The target was a DNA-binding transcriptional regulator of the MarR family from Micrococcaceae. The site was a largely helical surface, rich in arginine, that included a hydrophobic patch and a few loop residues.

Target sequence: MSDLKLSVDSWESFFRAQVRVLQRLQRDPVFKKISIREYDVLYTLSNCPSGWVRLNELNRNVLLTQPSMSRLVERLEARGLIQRRAAEEDRRGVEIGLTQAGRELQKTIGREHAQDIHCLFSSSLSEQEMRELIRLSNKLEATANGTD

Starting minibinder, 87 residues: QSAYELLQEIAYYAESGKPDEALDVLDEFIDEYGYAFAFSKEVSPESIELLEYIIEKLEENFGDDEHVQAYIEYLKSLLELAKAANQ

The two are predicted to dock like this:
């Protein structure tokens, strides 16, 4: 028997955990120079096979949501971590790519960030619980996306 | 800087006709607190009222700007969450 209260409680527990874990990670000293949301952009670009993505595609592929990808990209460009180029197929289109400084910073922060995630999760969850978390999260994500 | 102090700074720029500055501080608030604000001890009648004021001023003064609208939508979600979590 489905319990409406249990479903609502599950949603609230899941959401609160995500929000609290994210805040804990984003306050790590490794994010003193750039924020975790800025790092997410560098990481996403580092995984791009061509090295260049359109702004709307970048926004679709980042892990963390934010109100304005364009403002975030402007800040990263001003710091010399990303660069823009005109898209050849659409002259009004702009592509975003990492600079060498951006690539190096992504690697430096990424090593420490991965370790911080590991320490946080392994102190709270067993290996089996982490595997179950992945499984359950994938199920919910698939349902939320429908057939997309 | 506390969440309330950042919100006060956002409000100041929003009412002063300085949307870029308001959004810069709002980005800082999102990076430091984000939705975690809703579950923090900084939620109070005063901070709720300040959030409502910020939303009002951004809509009144800059509501035609689609970038500002994205931030208004974020703030409305935060406000709703903060009210629900602290009722």
């Amino acid at each position: 028997m489905s319990d409406l209260k249990l479903s609502v409680d599950s949603w609230e527990s899941f959401f609160r955990a995500q929000v609290r874990v994210l805040q804990r990670l984003q306050r790590d000293p490794v994010f003193k120079k750039i924020s975790i949301r800025e790092y997410d952009v560098l990481y996403t670009l580092s995984n791009c096979p061509s090295g260049w993505v359109r702004l709307n595609e970048l926004n679709r592929n980042v892990l963390l949501t934010q109100p304005s990808m364009s403002r975030l990209v402007e800040r990263l460009e001003a710091r010399g971590l990303i660069q823009r180029r005109a898209a050849e197929e659409d002259r009004r289109g702009v592509e975003i790519g990492l600079t060498q400084a951006g690539r190096e910073l992504q690697k430096t922060i990424g090593r420490e960030h991965a370790q911080d995630i590991h320490c946080l999760f392994s102190s709270s969850l067993s290996e089996q619980e982490m595997r179950e978390l992945i499984r359950l999260s994938n199920k919910l994500e698939a349902t939320a996306n429908g057939t997309d | 800087q506390s969440a309330y102090e950042l919100l006060q700074e956002i409000a100041y720029y929003a009412e002063s006709g300085k949307p870029d500055e308001a959004l810069d501080v709002l980005d800082e608030f999102i990076d430091e607190y984000g939705y975690a604000f809703a579950f923090s001890k900084e939620v109070s009648p005063e901070s709720i009222e300040l959030l409502e004021y910020i939303i009002e001023k951004l809509e009144e003064n800059f509501g035609d700007d689609e970038h500002v609208q994205a931030y208004i939508e974020y703030l409305k979600s935060l406000l709703e969450l903060a009210k629900a979590a602290n009722q």

All structures and outcomes described here were predicted by a structural model, and none was verified by measurement.

Trial 1 made the substitution Y35Q in binder helix 3, where the tyrosine rested against target V19. In terms of predicted binding, the variant was essentially unchanged. Glutamine still reached V19, suggesting that this contact did not need an aromatic ring. The starting design remained the baseline, the best design so far and the one on which the next trial was built.

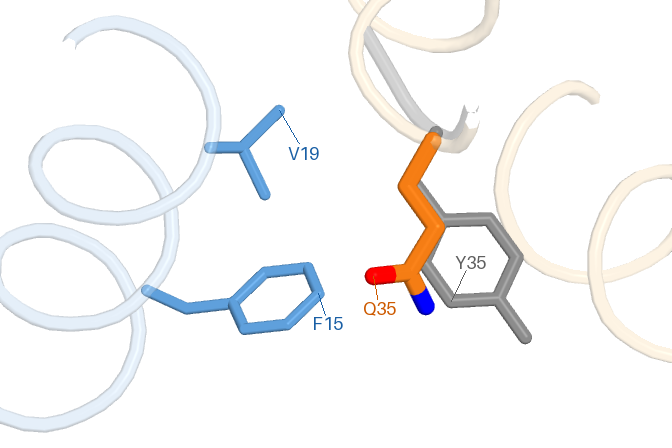
Y35Q is shown near target F15 and V19, with the old side chain in gray, the new one in orange and target residues in blue. These views use one predicted model apiece and draw its polar contacts as dashes; the text follows the consensus of the predictions, so the two can differ.

Trial 2 combined I30V, D31E and Y35I. Binder I30 touched target R37 and P67, D31 engaged target Q26, S35 and R37, and Y35 met target V19. In the model, the combination appeared to impair binding. E31 added a salt bridge to target R75 but lost the backbone hydrogen bond to Q26, I35 only grazed the target, and binder A70 left P67. Looser packing may have outweighed the new salt bridge, although no single substitution could be blamed.

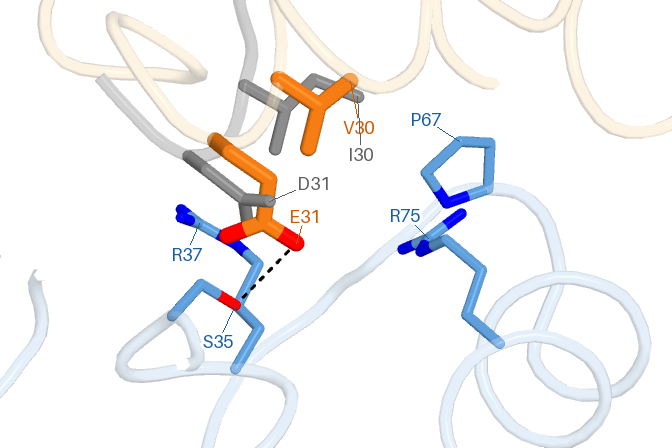
D31E and I30V are shown with target S35, R37, P67 and R75.

Trial 3 tested F39Y in helix 3, where the phenylalanine lay against target F15, R16 and V19 and made a backbone hydrogen bond to R20. The binder was predicted to be about as able to bind as before, and the baseline was kept. Tyrosine retained all of these contacts except F15, so the added hydroxyl seemed to be tolerated without benefit.

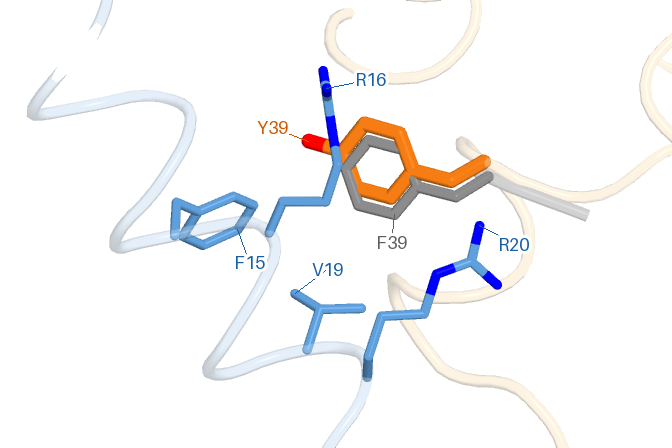
F39Y is shown with target F15, R16, V19 and R20.

Trial 4 introduced L81K in helix 5, replacing a leucine that contacted target F15. Against the baseline, it likely lost on computed binding. The lysine found no stable partner, and although binder H67 gained contacts, packing was lost at target Q23, S35 and R75. A charged side chain was probably a poor match for the nonpolar ring of F15.

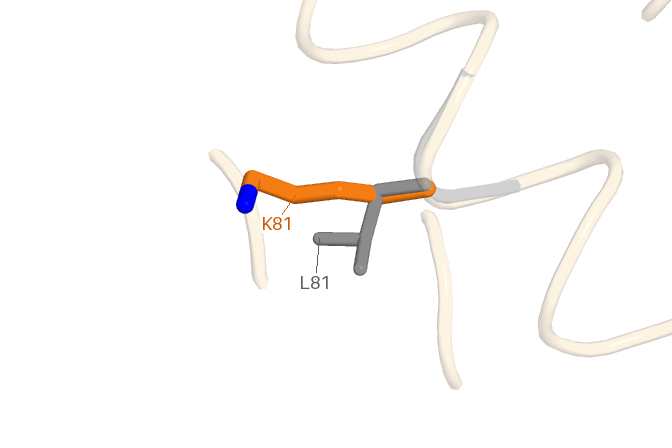
L81K is shown with the old binder superimposed on the new pose and no target residue near enough to draw.

Trial 5 made H67D in helix 5, where the histidine only brushed target S68 and S70. Predicted binding was improved. The aspartate formed a hydrogen bond to S68; elsewhere, binder E32 gained a backbone hydrogen bond to target R27, while binder D31 lost its hydrogen bond to target S35. A short hydrogen-bond acceptor plausibly suited the serine hydroxyl better than the histidine ring had. H67D entered the baseline.

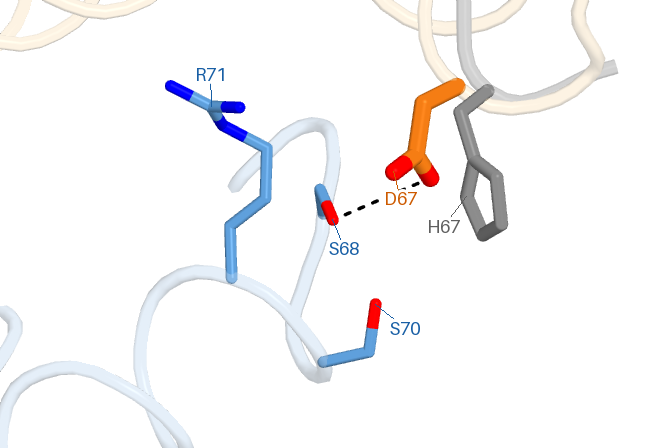
H67D is shown with target S68, S70 and R71.

Trial 6 tested A70S at a helix 5 alanine that sat against target P67. The substitution appeared to have no appreciable effect on modelled binding and was not kept. The serine preserved the contact and added a hydrogen bond to the P67 backbone, which may only have repaid the cost of removing water from its hydroxyl.

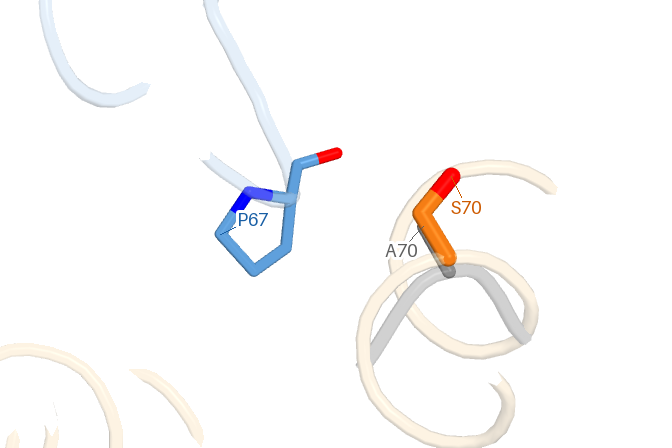
A70S is shown beside target P67.

Trial 7 combined E32K, F39A and Y71V. Binder E32 formed a salt bridge with target R27, F39 covered target F15, R16 and V19, and Y71 lay across target P67, S68 and R71. The variant was expected to leave the binder far less able to bind. No reliable bound arrangement emerged, so new contacts could not be assigned. Reversing a charge beside an arginine and removing two aromatic rings could each have contributed.

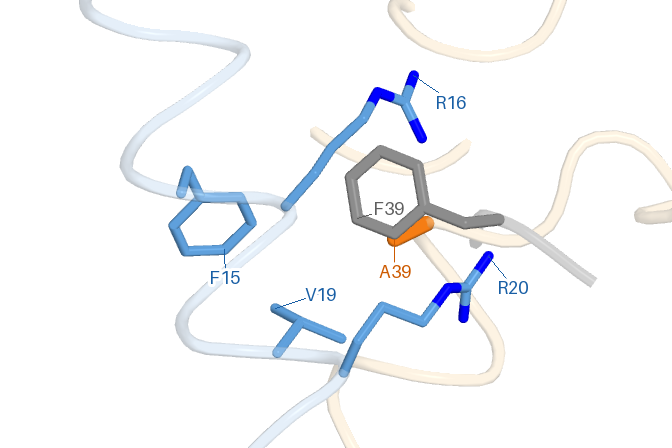
F39A is shown with target F15, R16, V19 and R20.

Trial 8 brought together D27N, F39Y and L81I. Binder D27, in helix 2, formed salt bridges with target R71 and R75, while F39 and L81 both touched target F15. The variant likely lost to the baseline by a wide margin in predicted binding, and the model could not place it with confidence. Because F39Y alone had been tolerated, the missing charge at binder position 27, the branching at position 81 or their combination with the tyrosine seemed more plausible causes.

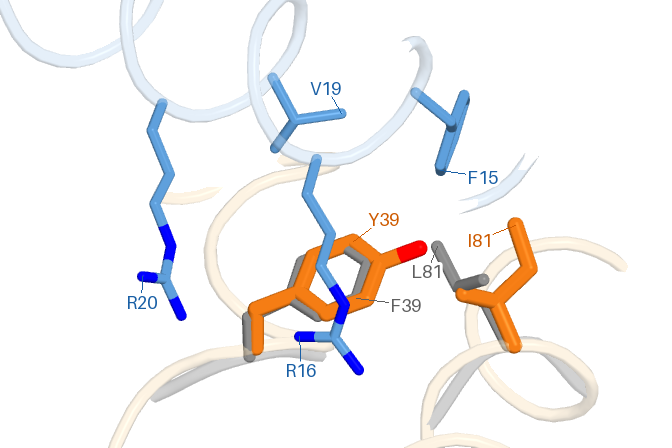
F39Y and L81I are shown with target F15, R16, V19 and R20, with the variant superimposed on the earlier design's pose.

Trial 9 combined I30V, D31E and D67E. Binder I30 and D31 both engaged target R37, and D67 was hydrogen-bonded to target S68. Computed binding was impaired. The new residues kept those partners and added contacts, but binder D20 and L23 both lost touch with target R71, and binder E32 lost its backbone hydrogen bond to target R27. The longer acidic side chains may have shifted helix 2, although the individual effects were not separable.

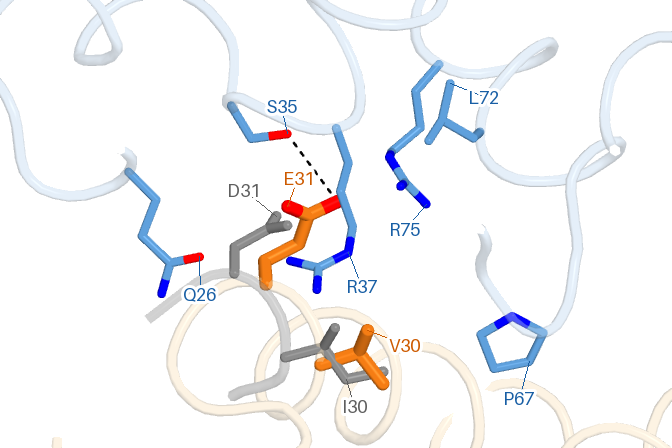
D31E and I30V are shown with target Q26, S35, R37, P67, L72 and R75.

Trial 10 made D27P at the aspartate that paired with target R71 and R75. In the model, it appeared to impair binding severely, and no dependable complex was obtained. Proline can form neither salt bridge and lacks the backbone amide hydrogen that a helix uses, so it probably both removed an electrostatic anchor and distorted helix 2.

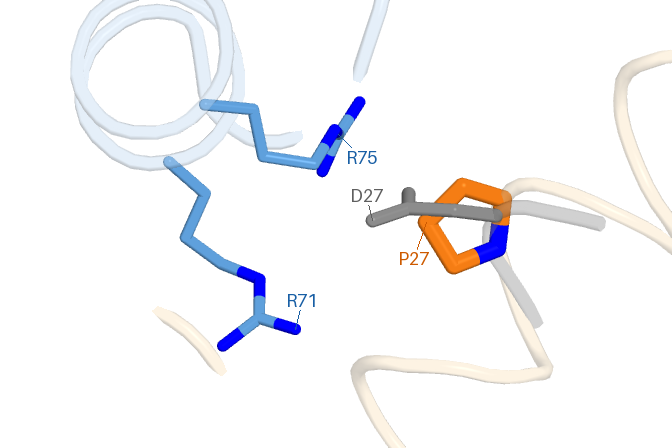
D27P is shown with target R71 and R75, with the variant superimposed on the earlier design's pose.

Trial 11 tested L23Y in helix 2, where the leucine leaned on target R71. The variant was predicted to be less able to bind. Tyrosine still contacted R71, and the only contact lost was the backbone hydrogen bond between binder E32 and target R27. The contacts did not clearly explain the result, though the larger ring may have fitted less well.

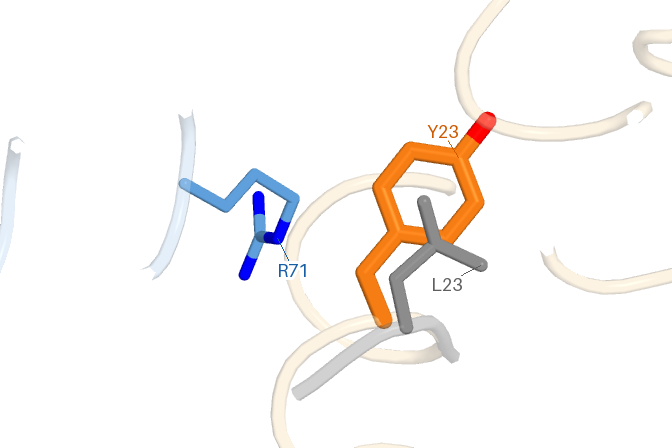
L23Y is shown beside target R71.

Trial 12 introduced D31G, replacing an aspartate that touched target S35, formed a salt bridge with R37 and made a backbone hydrogen bond to Q26. Against the baseline, it likely lost on modelled binding. Only the backbone bond survived, and binder Y71 also lost its hydrogen bond to target R71. The missing acid was a plausible cause, perhaps compounded by the flexibility of glycine.

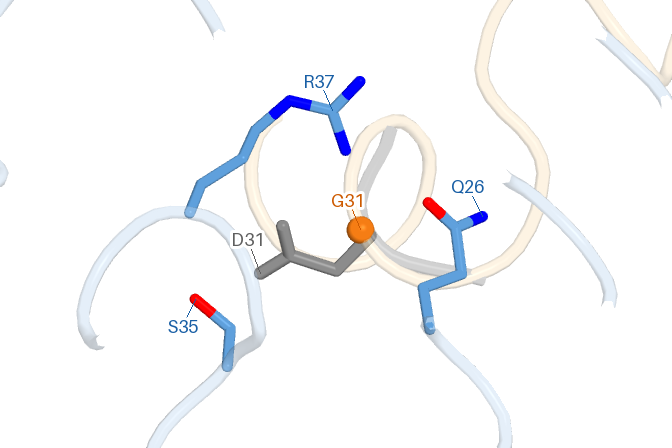
D31G is shown with target Q26, S35 and R37.

Trial 13 made A70G, removing the methyl group that met target P67. In terms of predicted binding, the variant was improved. Glycine hardly touched P67, but binder D27 and I30 gained backbone hydrogen bonds to target R37 and Q26, respectively, and binder E32 settled against target R27. Removing the side chain may have let helix 2 seat more closely. A70G joined H67D in the baseline.

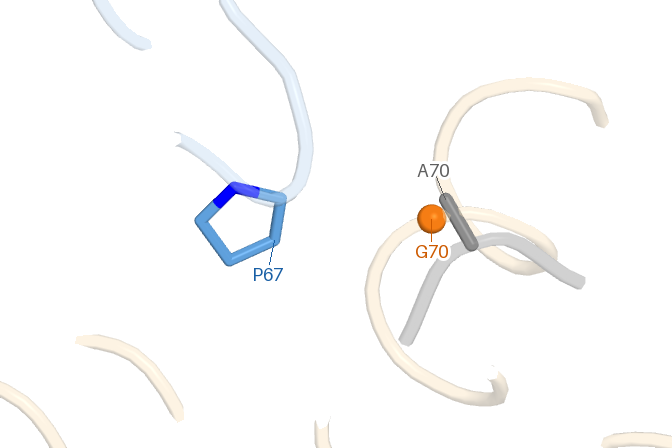
A70G is shown beside target P67.

Trial 14 tested L81N at the leucine facing target F15. It appeared to impair computed binding. Asparagine still touched F15, but backbone hydrogen bonds from binder D27, I30 and E32 to target R37, Q26 and Q23 disappeared. Together with the lysine result, this suggested that the position needed a nonpolar side chain.

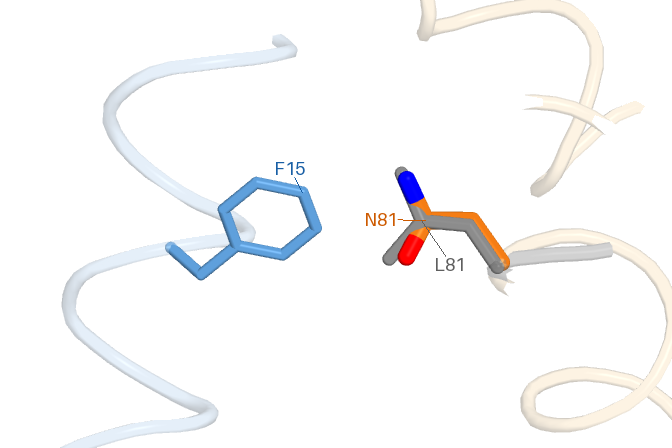
L81N is shown beside target F15.

Trial 15 combined F39I, E80A and A85F. Binder F39 contacted target F15, R16, V19 and R20, whereas E80 and A85 in helix 5 had no persistent target contact. The variant was expected to leave the binder better able to bind. I39 kept the old contacts and added packing against R20, F85 reached target E12, F15 and R16, and A80 remained without a partner. Target V19 also exchanged its contact with binder Y35 for one with A36. Fuller coverage of the hydrophobic patch was a likely reason, although no substitution was tested alone. All three were carried forward.

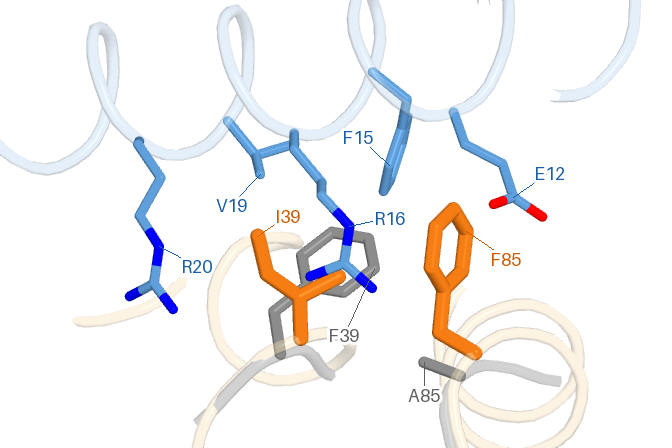
F39I and A85F are shown with target E12, F15, R16, V19 and R20.

Trial 16 made D67N at an aspartate that by then was hydrogen-bonded to target S68 and S70 and lay against S68 and R71. It likely tied with the baseline on predicted binding and was not adopted. Asparagine kept the packing and the bond to S68, while the bond to S70 and the salt bridge from binder D20 to target R71 were lost. Hydrogen bonding to S68 therefore seemed more important here than charge.

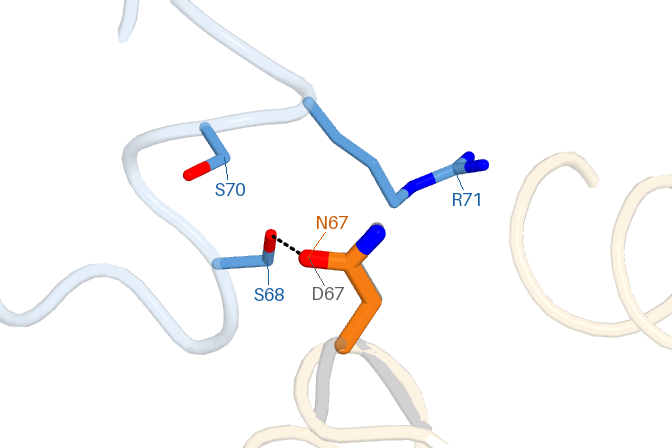
D67N is shown with target S68, S70 and R71.

Trial 17 tested I39E, replacing the isoleucine nestled among target F15, R16, V19 and R20. Modelled binding was impaired. Glutamate formed a salt bridge with R16 but gave up F15, V19 and R20. The ion pair apparently could not compensate for the lost nonpolar contact.

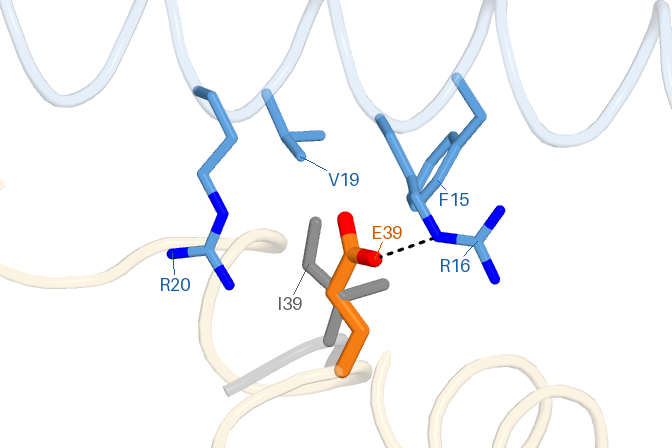
I39E is shown with target F15, R16, V19 and R20.

Trial 18 introduced D20N in helix 2, where the aspartate formed a salt bridge with target R71. It appeared to have little effect on predicted binding, and the baseline was retained. Asparagine scarcely reached R71, so this bridge seemed dispensable, perhaps because binder D24 and D27 already paired with the same arginine.

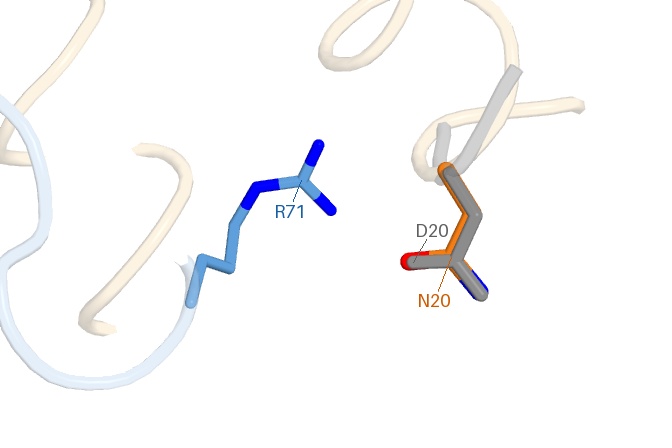
D20N is shown beside target R71.

The best design overall was the one from trial 15, carrying F39I, H67D, A70G, E80A and A85F. It was predicted to bind far better than the starting design, and its interface was modelled with confidence.

Final sequence: QSAYELLQEIAYYAESGKPDEALDVLDEFIDEYGYAFAISKEVSPESIELLEYIIEKLEENFGDDEDVQGYIEYLKSLLALAKAFNQ

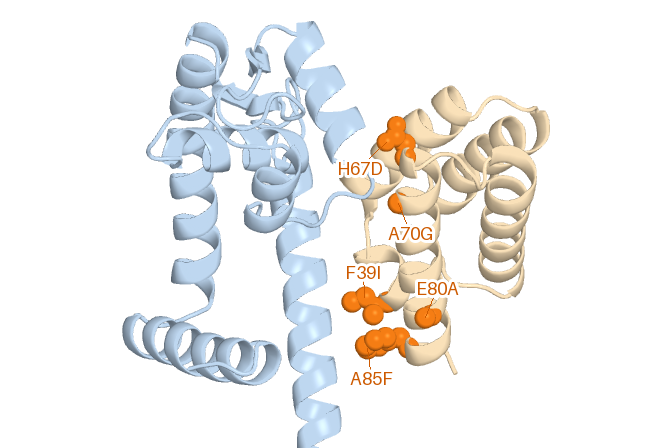
The final complex is shown with the target in pale blue, the binder in pale orange and the side chains that differ from the start as orange spheres.

Overall, the predictions favored an acidic face on binder helix 2, with D24, D27, D31 and E32 meeting the target arginines R27, R37, R71 and R75, while the charge at binder position 20 appeared optional. They also favored nonpolar side chains at binder positions 39, 81 and 85, covering the patch around target F15 and V19. Near target P67 and S68, they preferred a short hydrogen-bonding residue, aspartate or asparagine, at binder position 67 and glycine at position 70. Binder Y71 and Y74 supplied packing there, although neither was varied alone.

The predictions disfavored glutamate at binder position 39, charged or polar residues at 81, tyrosine at 23, proline at 27 and glycine at 31, as well as both combinations containing I30V and D31E. New salt bridges brought no predicted gain when packing was lost along with them.